The starting design was a nanobody against a DUF2591 domain-containing protein from Caballeronia. All structures and binding effects described here were predicted from computer models, and none was measured.

Target sequence: MNVAQLSGAQLDYWVAKAEGLEAQVKHACGMDWCQVDVQYAGFIQYQPSENWHIAAPIMERQKYVVYPMPRVDGKLEWLAEAGLNPIFHGMFTDESPKVAICRLRVAEAFGHEVRE

Starting nanobody: QVQLVESGGGLVQPGGSLRLSCAASGFDSEIYDILAMGWFRQAPGQGLEAVAAIRLRLGRIYYADSVKGRFTISRDNSKNTLYLQMNSLRAEDTAVYYCAAIVLVLGTPNTIEKYWGQGTLVTVSS

The predicted pose of the binder on its target:
């Protein structure tokens, strides 16, 4: 799968894998959910692509540069890039800065393509 | 029609110098925003190696450890041209050198594209 196209539970799953977490994707209530195994708590929901309290520590630890860029239609997009070597790890964009951060984290760990 | 064109390659003795140029053309600012430019090289029988790069607006510069102190990347903003000054050349610097650009293609949504030049040969030999 192309990392630039990852979203939702699949993106969350690969972020969990990049972070060294035991993860699964479960289908429930008509939706897919990423869950991670937390010692003594079992599997809990894991949504770095939707949740700043998960995405922000990743960005800070990895020293990502994240900033807005306008689109021609007036909507805002966000770019995330590695602070030291952007040309090697790539640059990722999305309407959500959390999604851009997550895509960059996955690409750092696994490159621009991922496989089960 | 977007294009990156390298020039300045050639044959040089060890310890010598060369200056590579990369002219970027066709990147209409209404369509494209060049985010980063850099130099890669490929020696015979080897994989592609990143040599140096510059993040244009942020101003960050990267060098491979093998070229630090010998190579200098720079850019002429008025001519949209990227340079690589290569000093103290060694036999192991022999390679085809490629210019590359990471470009934001403006749209709804924007996309990130990488463009490559055709390459210029540098031969360091006695």
């Amino acid at each position: 799968m192309n990392v630039a196209q990852l979203s939702g539970a699949q993106l969350d799953y690969w972020v969990a894998k990049a972070e060294g977490l035991e993860a699964q994707v479960k289908h429930a209530c008509g939706m897919d959910w990423c869950q991670v195994d937390v010692q003594y708590a079992g599997f809990i929901q894991y949504q770095p692509s939707e949740n700043w309290h998960i995405a922000a520590p990743i960005m800070e630890r990895q020293k990502y540069v994240v900033y807005p860029m306008p689109r021609v239609d007036g909507k805002l997009e966000w770019l995330a890039e590695a602070g030291l070597n952007p040309i090697f790890h790539g640059m990722f964009t999305d309407e959500s800065p959390k999604v851009a951060i997550c895509r960059l984290r996955v690409a750092e760990a696994f490159g621009h393509e991922v496989r089960e | 029609q977007v294009q990156l064109v390298e020039s300045g390659g050639g044959l040089v003795q060890p310890g010598g110098s060369l200056r590579l140029s990369c002219a970027a053309s066709g990147f209409d600012s209404e369509i494209y925003d060049i985010l980063a430019m850099g130099w890669f090289r490929q020696a015979p029988g080897q994989g592609l190696e990143a040599v140096a790069a510059i993040r244009l607006r942020l101003g960050r510069i990267y060098y491979a450890d093998s070229v630090k102190g010998r190579f200098t990347i720079s850019r002429d903003n008025s001519k949209n041209t990227l340079y690589l000054q290569m000093n103290s050349l060694r036999a192991e610097d022999t390679a085809v050198y490629y210019c590359a650009a990471i470009v934001l293609v403006l749209g709804t949504p924007n996309t990130i594209e990488k463009y490559w030049g055709q390459g210029t040969l540098v031969t360091v030999s006695s």

Residues are numbered sequentially along each chain, without an antibody numbering scheme. The nanobody's F40, A50, A53 and Y62 gathered around a target loop bearing I87 and F88, while its L35, I102 and I112 met target M91 on a strand. In CDR2, R55 formed a salt bridge with target E81, and CDR3 reached across to target M69, R71, D73 and E77.

The first mutant, L58Y, replaced a CDR2 leucine that grazed target V65 and E81. It scored level with the starting design, which remained the current lead. The tyrosine found no lasting contact, so its larger ring apparently added nothing.

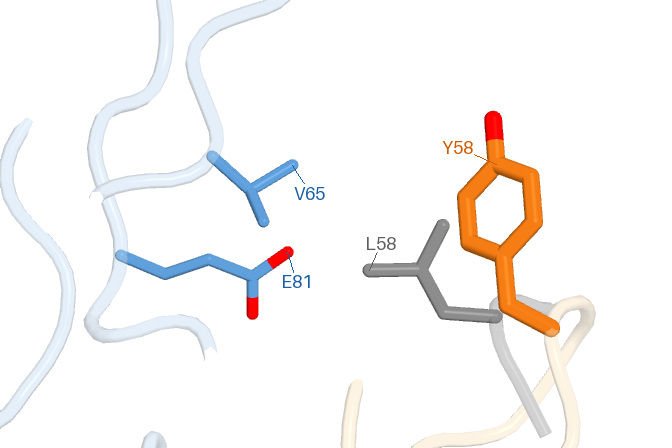
L58Y is shown near target V65 and E81, with the old side chain gray, the new one orange and target residues blue. In every panel, a dashed line is a polar contact in that particular model; the description keeps to bonds found in a majority of the models.

N110Y changed a CDR3 asparagine that hydrogen-bonded to target E77 through both backbone and side chain. The mutant came out behind in the prediction and was dropped. Tyrosine lay against target R71 and E77 and bonded to the backbone of V72, which in this setting may not have repaid the lost bonds to E77.

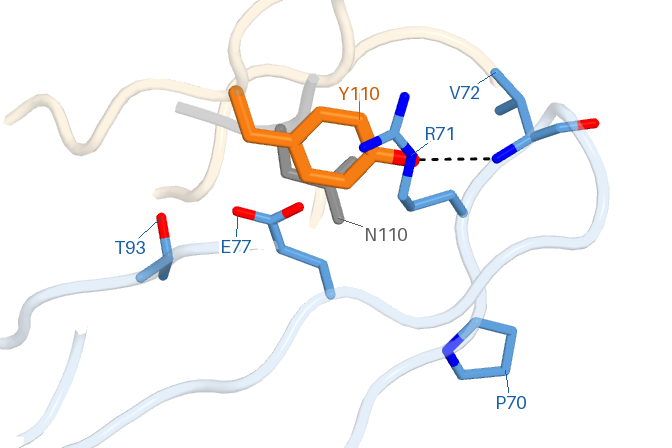
N110Y is shown with target R71, V72 and E77.

Y62F/I102L/P109A altered a CDR2 tyrosine resting on target N85 and F88, a CDR3 isoleucine against I87 and M91, and a CDR3 proline skimming R71 and E77. The modelled interface deteriorated, and the current lead stayed. F62 and A109 had no stable partners, and L102 only brushed target M91. Looser packing was a plausible cause, though no single mutation could be blamed.

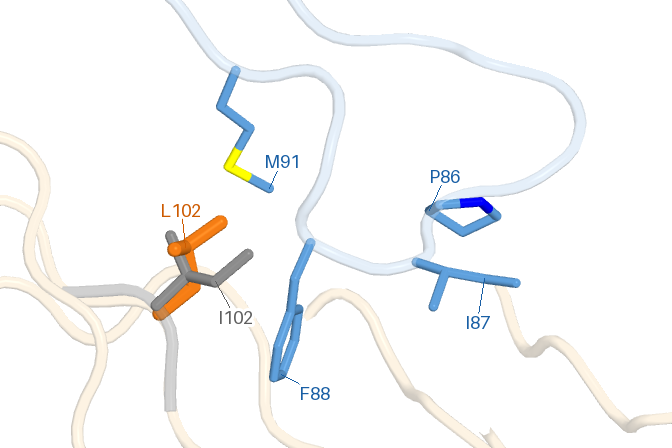
I102L is shown beside target I87, F88 and M91.

R55T/L106R/N110Y removed the arginine that paired with target E81, bonded to Y67 and touched M91. It also replaced a CDR3 leucine at the edge of target V72 and the asparagine bonded to E77. This mutant scored above the starting design and became the current lead. T55 met target P86, R106 still only grazed V72, and Y110 repeated its earlier contacts. In CDR1, D33 and L35 gained contact with target M69, and L35 also with L79. Since N110Y alone had been unfavorable, the gain presumably depended on one or both of its companions.

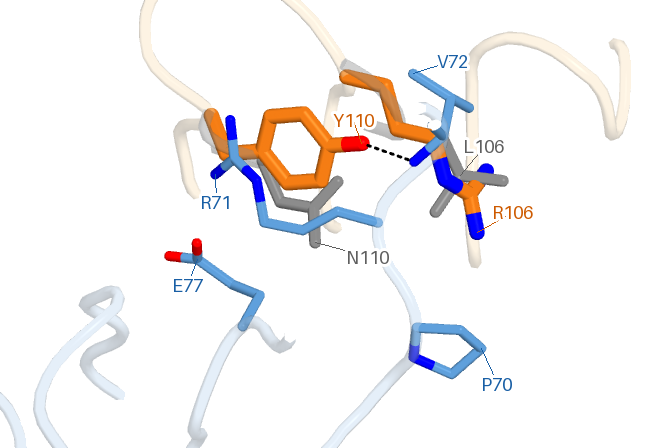
N110Y and L106R are shown with target R71, V72 and E77.

R57D reversed the charge of a CDR2 arginine lying against target Y67 and M69. It fell far behind in the prediction and was discarded. The nanobody could no longer be placed reliably, leaving no contacts to interpret. Aspartate lacks arginine's reach and might also have been repelled by target E81.

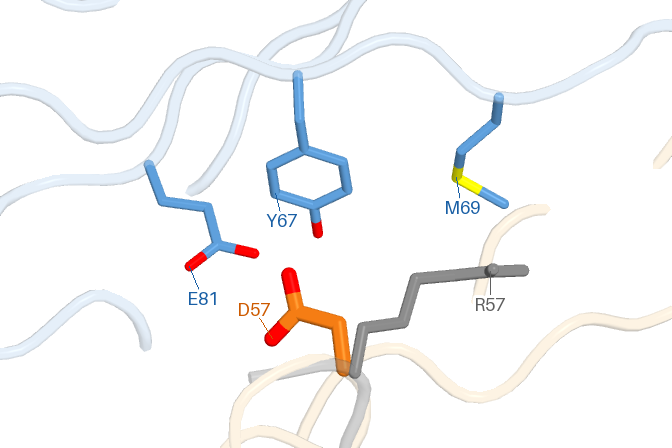
R57D is laid onto the earlier design's pose, near target Y67, M69 and E81.

G38L added a side chain where a CDR1 glycine had only just reached target I87. The mutant scored below the current lead and was not kept. Leucine made contact with I87, but the nanobody's F40 lost it, suggesting that the added bulk displaced an existing partner.

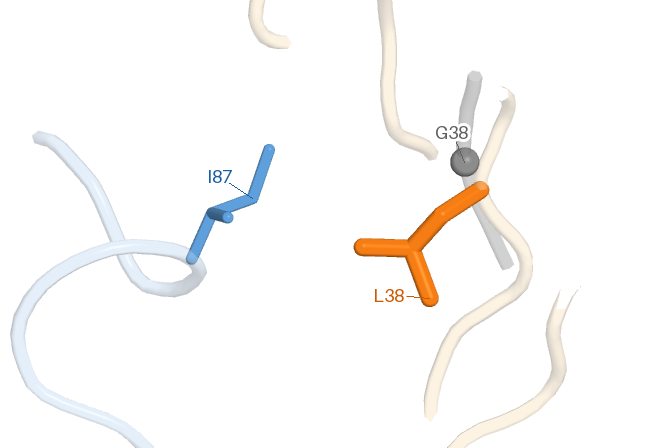
G38L is shown next to target I87.

R57W/Y110M/I112Y changed the arginine on target Y67 and M69, the tyrosine engaging R71, V72 and E77, and a CDR3 isoleucine lying along M91, F92 and T93. The modelled interface deteriorated sharply, so none was retained. W57 touched target Y67 and P70 but left M69, and M110 kept only R71. Y112 hydrogen-bonded to target T93 but gave up M91. The losses together seem to have outweighed the new bonds.

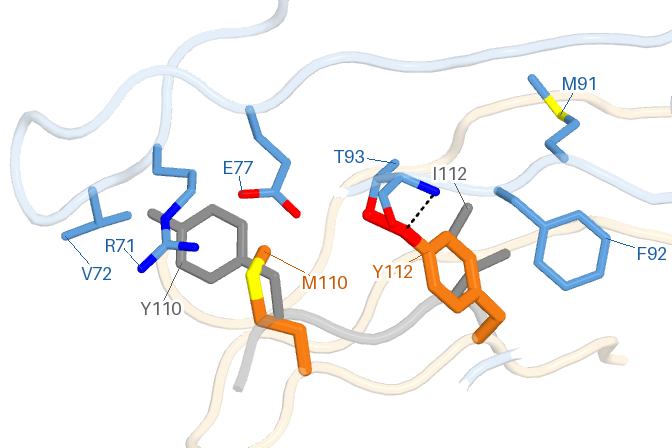
I112Y and Y110M are shown with target R71, E77, M91, F92 and T93.

G38K/Y62F/L104P replaced the glycine near target I87, the tyrosine on N85 and a CDR3 leucine on M69. It scored far below the current lead and was set aside. No dependable binding arrangement emerged. A lysine in a tight space or a proline constraining CDR3 could have been responsible, but there were no contacts to settle the matter.

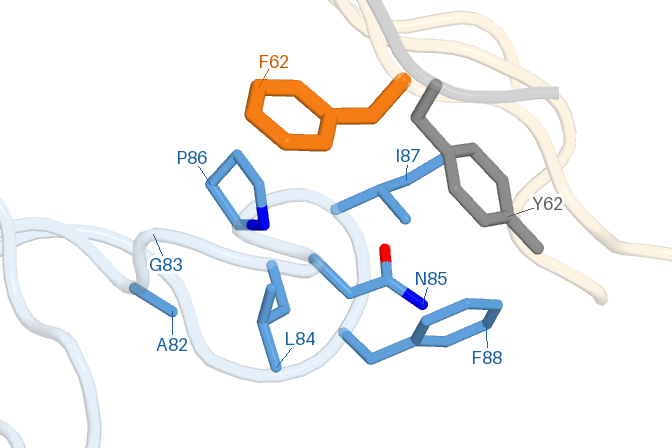
Y62F is shown beside the target loop from A82 to F88.

R57F put an aromatic ring in place of the arginine spanning target Y67 and M69. This mutant came out behind in the prediction, and arginine stayed. F57 held Y67, now joined by the nanobody's L58, but lost M69. Tryptophan had lost the same contact, so arginine's long, flexible chain may have been better suited to reaching both residues.

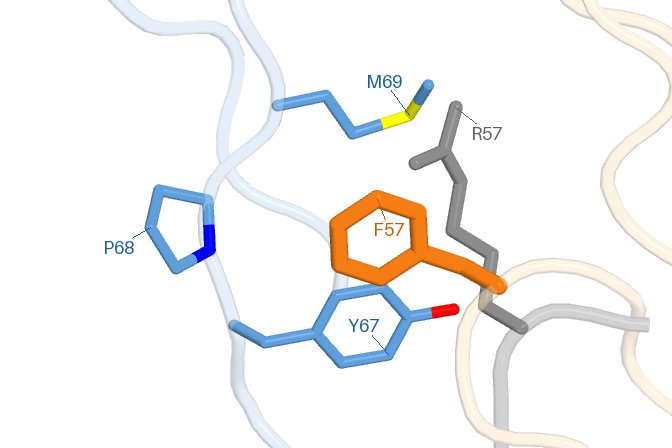
R57F is shown with target Y67, P68 and M69.

D33R/I102K/I112L exchanged the aspartate touching target M69, the isoleucine on I87 and M91, and the isoleucine along M91 to T93. The modelled interface improved, making this the current lead, with R55T/L106R/N110Y still in place. The pose shifted. R33 kept target M69 and bonded to the backbone of R71, K102 lay against F88 and M91 and bonded to the M91 backbone, and L112 held F92 and T93. Arginine and lysine can pack with their carbon chains while donating hydrogen bonds to backbone carbonyls, which may explain the joint gain.

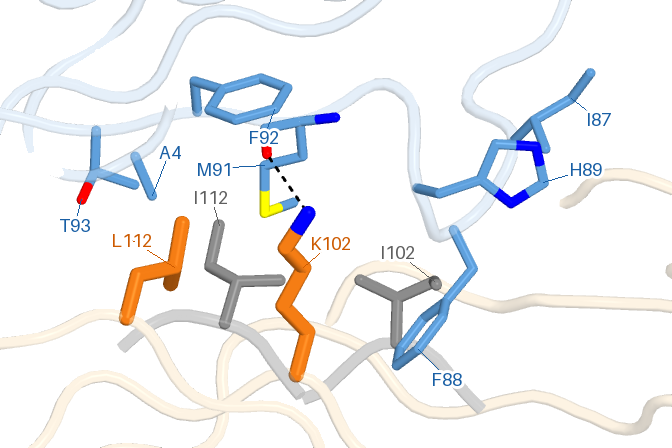
I112L and I102K are shown with target F88, M91, F92 and T93.

R33D restored the original aspartate in place of the arginine contacting target M69 and the R71 backbone. It scored below the current lead, so R33 was retained. Aspartate made only glancing contact with M69, and the nanobody's R57 and Y110 lost bonds to the target backbone at P68 and D73, although Y110 regained one at V72. This reversal isolated a predicted benefit of arginine, probably from its reach and ability to donate hydrogen bonds.

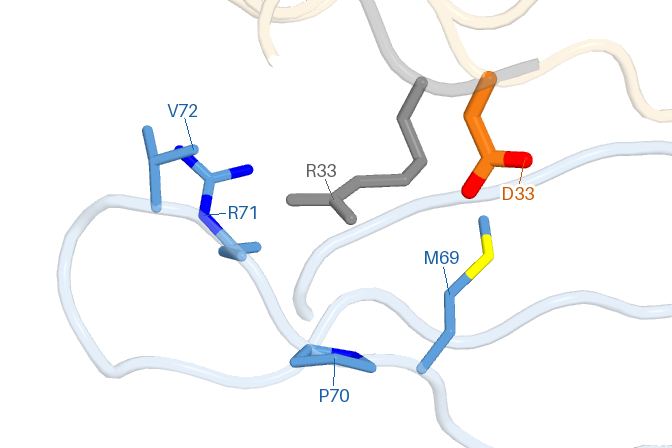
R33D is shown near target M69, R71 and V72.

A36S/L104I/R106I changed a CDR1 alanine lightly touching target F88 and M91, the leucine now against R71 and E77, and the arginine on V72. The mutant came out far behind in the prediction and was dropped. Its position on the target was too uncertain to explain why, though isoleucines, which branch close to the backbone, might have distorted CDR3.

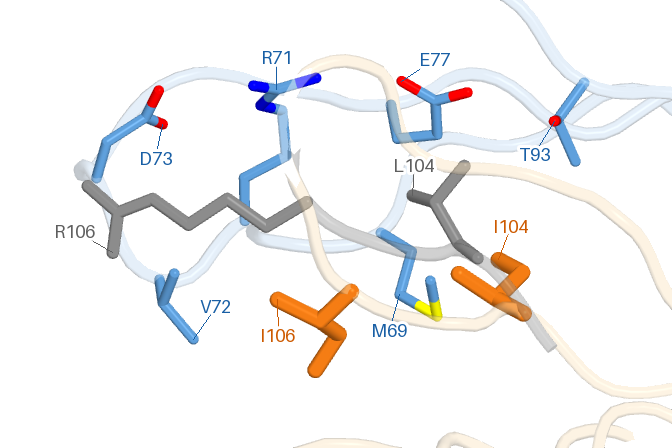
L104I and R106I are shown with target R71, V72 and E77.

R33Y/Y110N/L112I replaced the arginine at target M69 and R71, the tyrosine touching R71 and bonded to D73, and the leucine on F92 and T93. The modelled interface deteriorated, leaving the current lead unchanged. In a shifted pose, N110 recovered its bonds to target E77 and I112 regained M91. Y33 touched target M69 without bonding to R71, while the nanobody's L35 and R57 lost M69. Restoring old contacts apparently did not offset these losses.

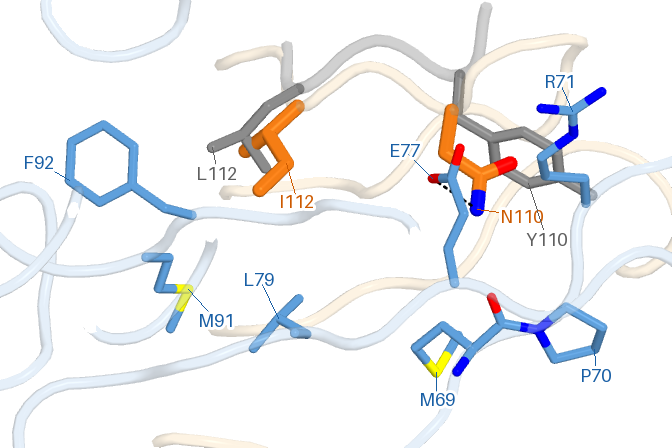
Y110N and L112I are shown near target R71, E77 and M91, with the old binder laid onto the new pose.

A53M/L58W/K102M altered a CDR2 alanine just within reach of target F88, the leucine on Y67, and the lysine that touched F88 and M91 and bonded to the M91 backbone. It scored far below the current lead and was not carried forward. M53 contacted target P86, I87 and F88, and W58 stayed on Y67. M102 preserved the lysine's packing but could not donate its hydrogen bond. That loss, crowding from the larger CDR2 residues, or both may have been the cause.

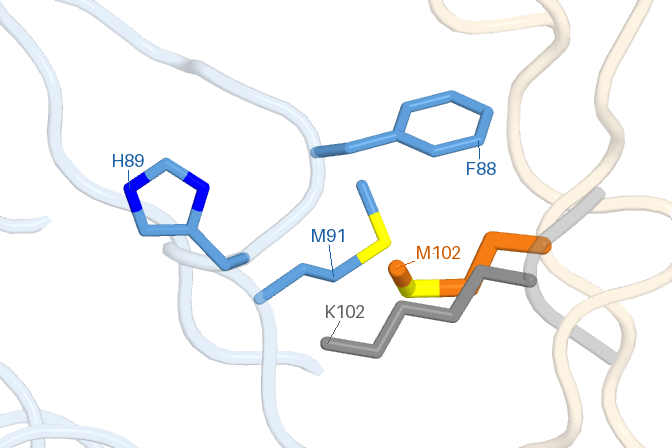
K102M is shown with target F88, H89 and M91.

T111A trimmed a CDR3 threonine that had only faint contact with target Q5. It came out ahead in the prediction and became the current lead. Alanine had no persistent target contact, but the nanobody's A36, A53 and T55 all gained target P86, while A100 lost F88 and K102 stopped packing against F88 and M91. The benefit was probably indirect, with the smaller residue letting the interface resettle.

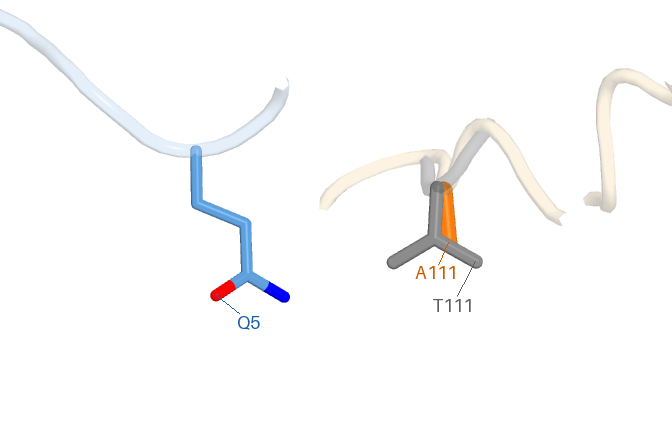
T111A is shown near target Q5.

This mutant was the best design overall, carrying D33R/R55T/I102K/L106R/N110Y/T111A/I112L. It scored far above the starting design, and its interface was predicted with confidence.

Final nanobody: QVQLVESGGGLVQPGGSLRLSCAASGFDSEIYRILAMGWFRQAPGQGLEAVAAITLRLGRIYYADSVKGRFTISRDNSKNTLYLQMNSLRAEDTAVYYCAAKVLVRGTPYALEKYWGQGTLVTVSS

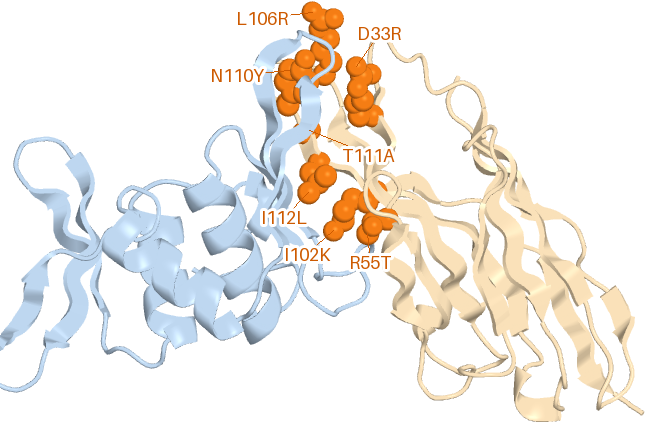
The final complex is shown with the target pale blue, the nanobody pale orange and side chains that differ from the start as orange spheres.

Against this target, the predictions favored a binder that fitted closely around the loop from L84 to F88 and covered the neighboring strands. At that loop, the best design placed small A36, A53 and T55 against target P86, aromatic F40 against I87, and Y62 against L84 and N85. Its K102 donated hydrogen bonds to the target backbone from P86 to F88 and at M91.

Along the strands, the predictions favored arginines at binder positions 33 and 57, both reaching target M69, and these preferences had direct support from single mutations. Binder leucines 35, 58, 104 and 112 supplied nonpolar packing, and R60 paired with target E81. Y110, at target R71 and D73, was favored only in combination, while alanine was preferred to threonine at 111.

The predictions disfavored aspartate at binder position 33 or 57, an aromatic ring at 57 and bulk at 38. Replacing Y62, K102 or L104 also fared poorly, though only in combined mutants. Added contact often failed to improve the modelled interface when it came at the cost of existing packing or hydrogen bonds.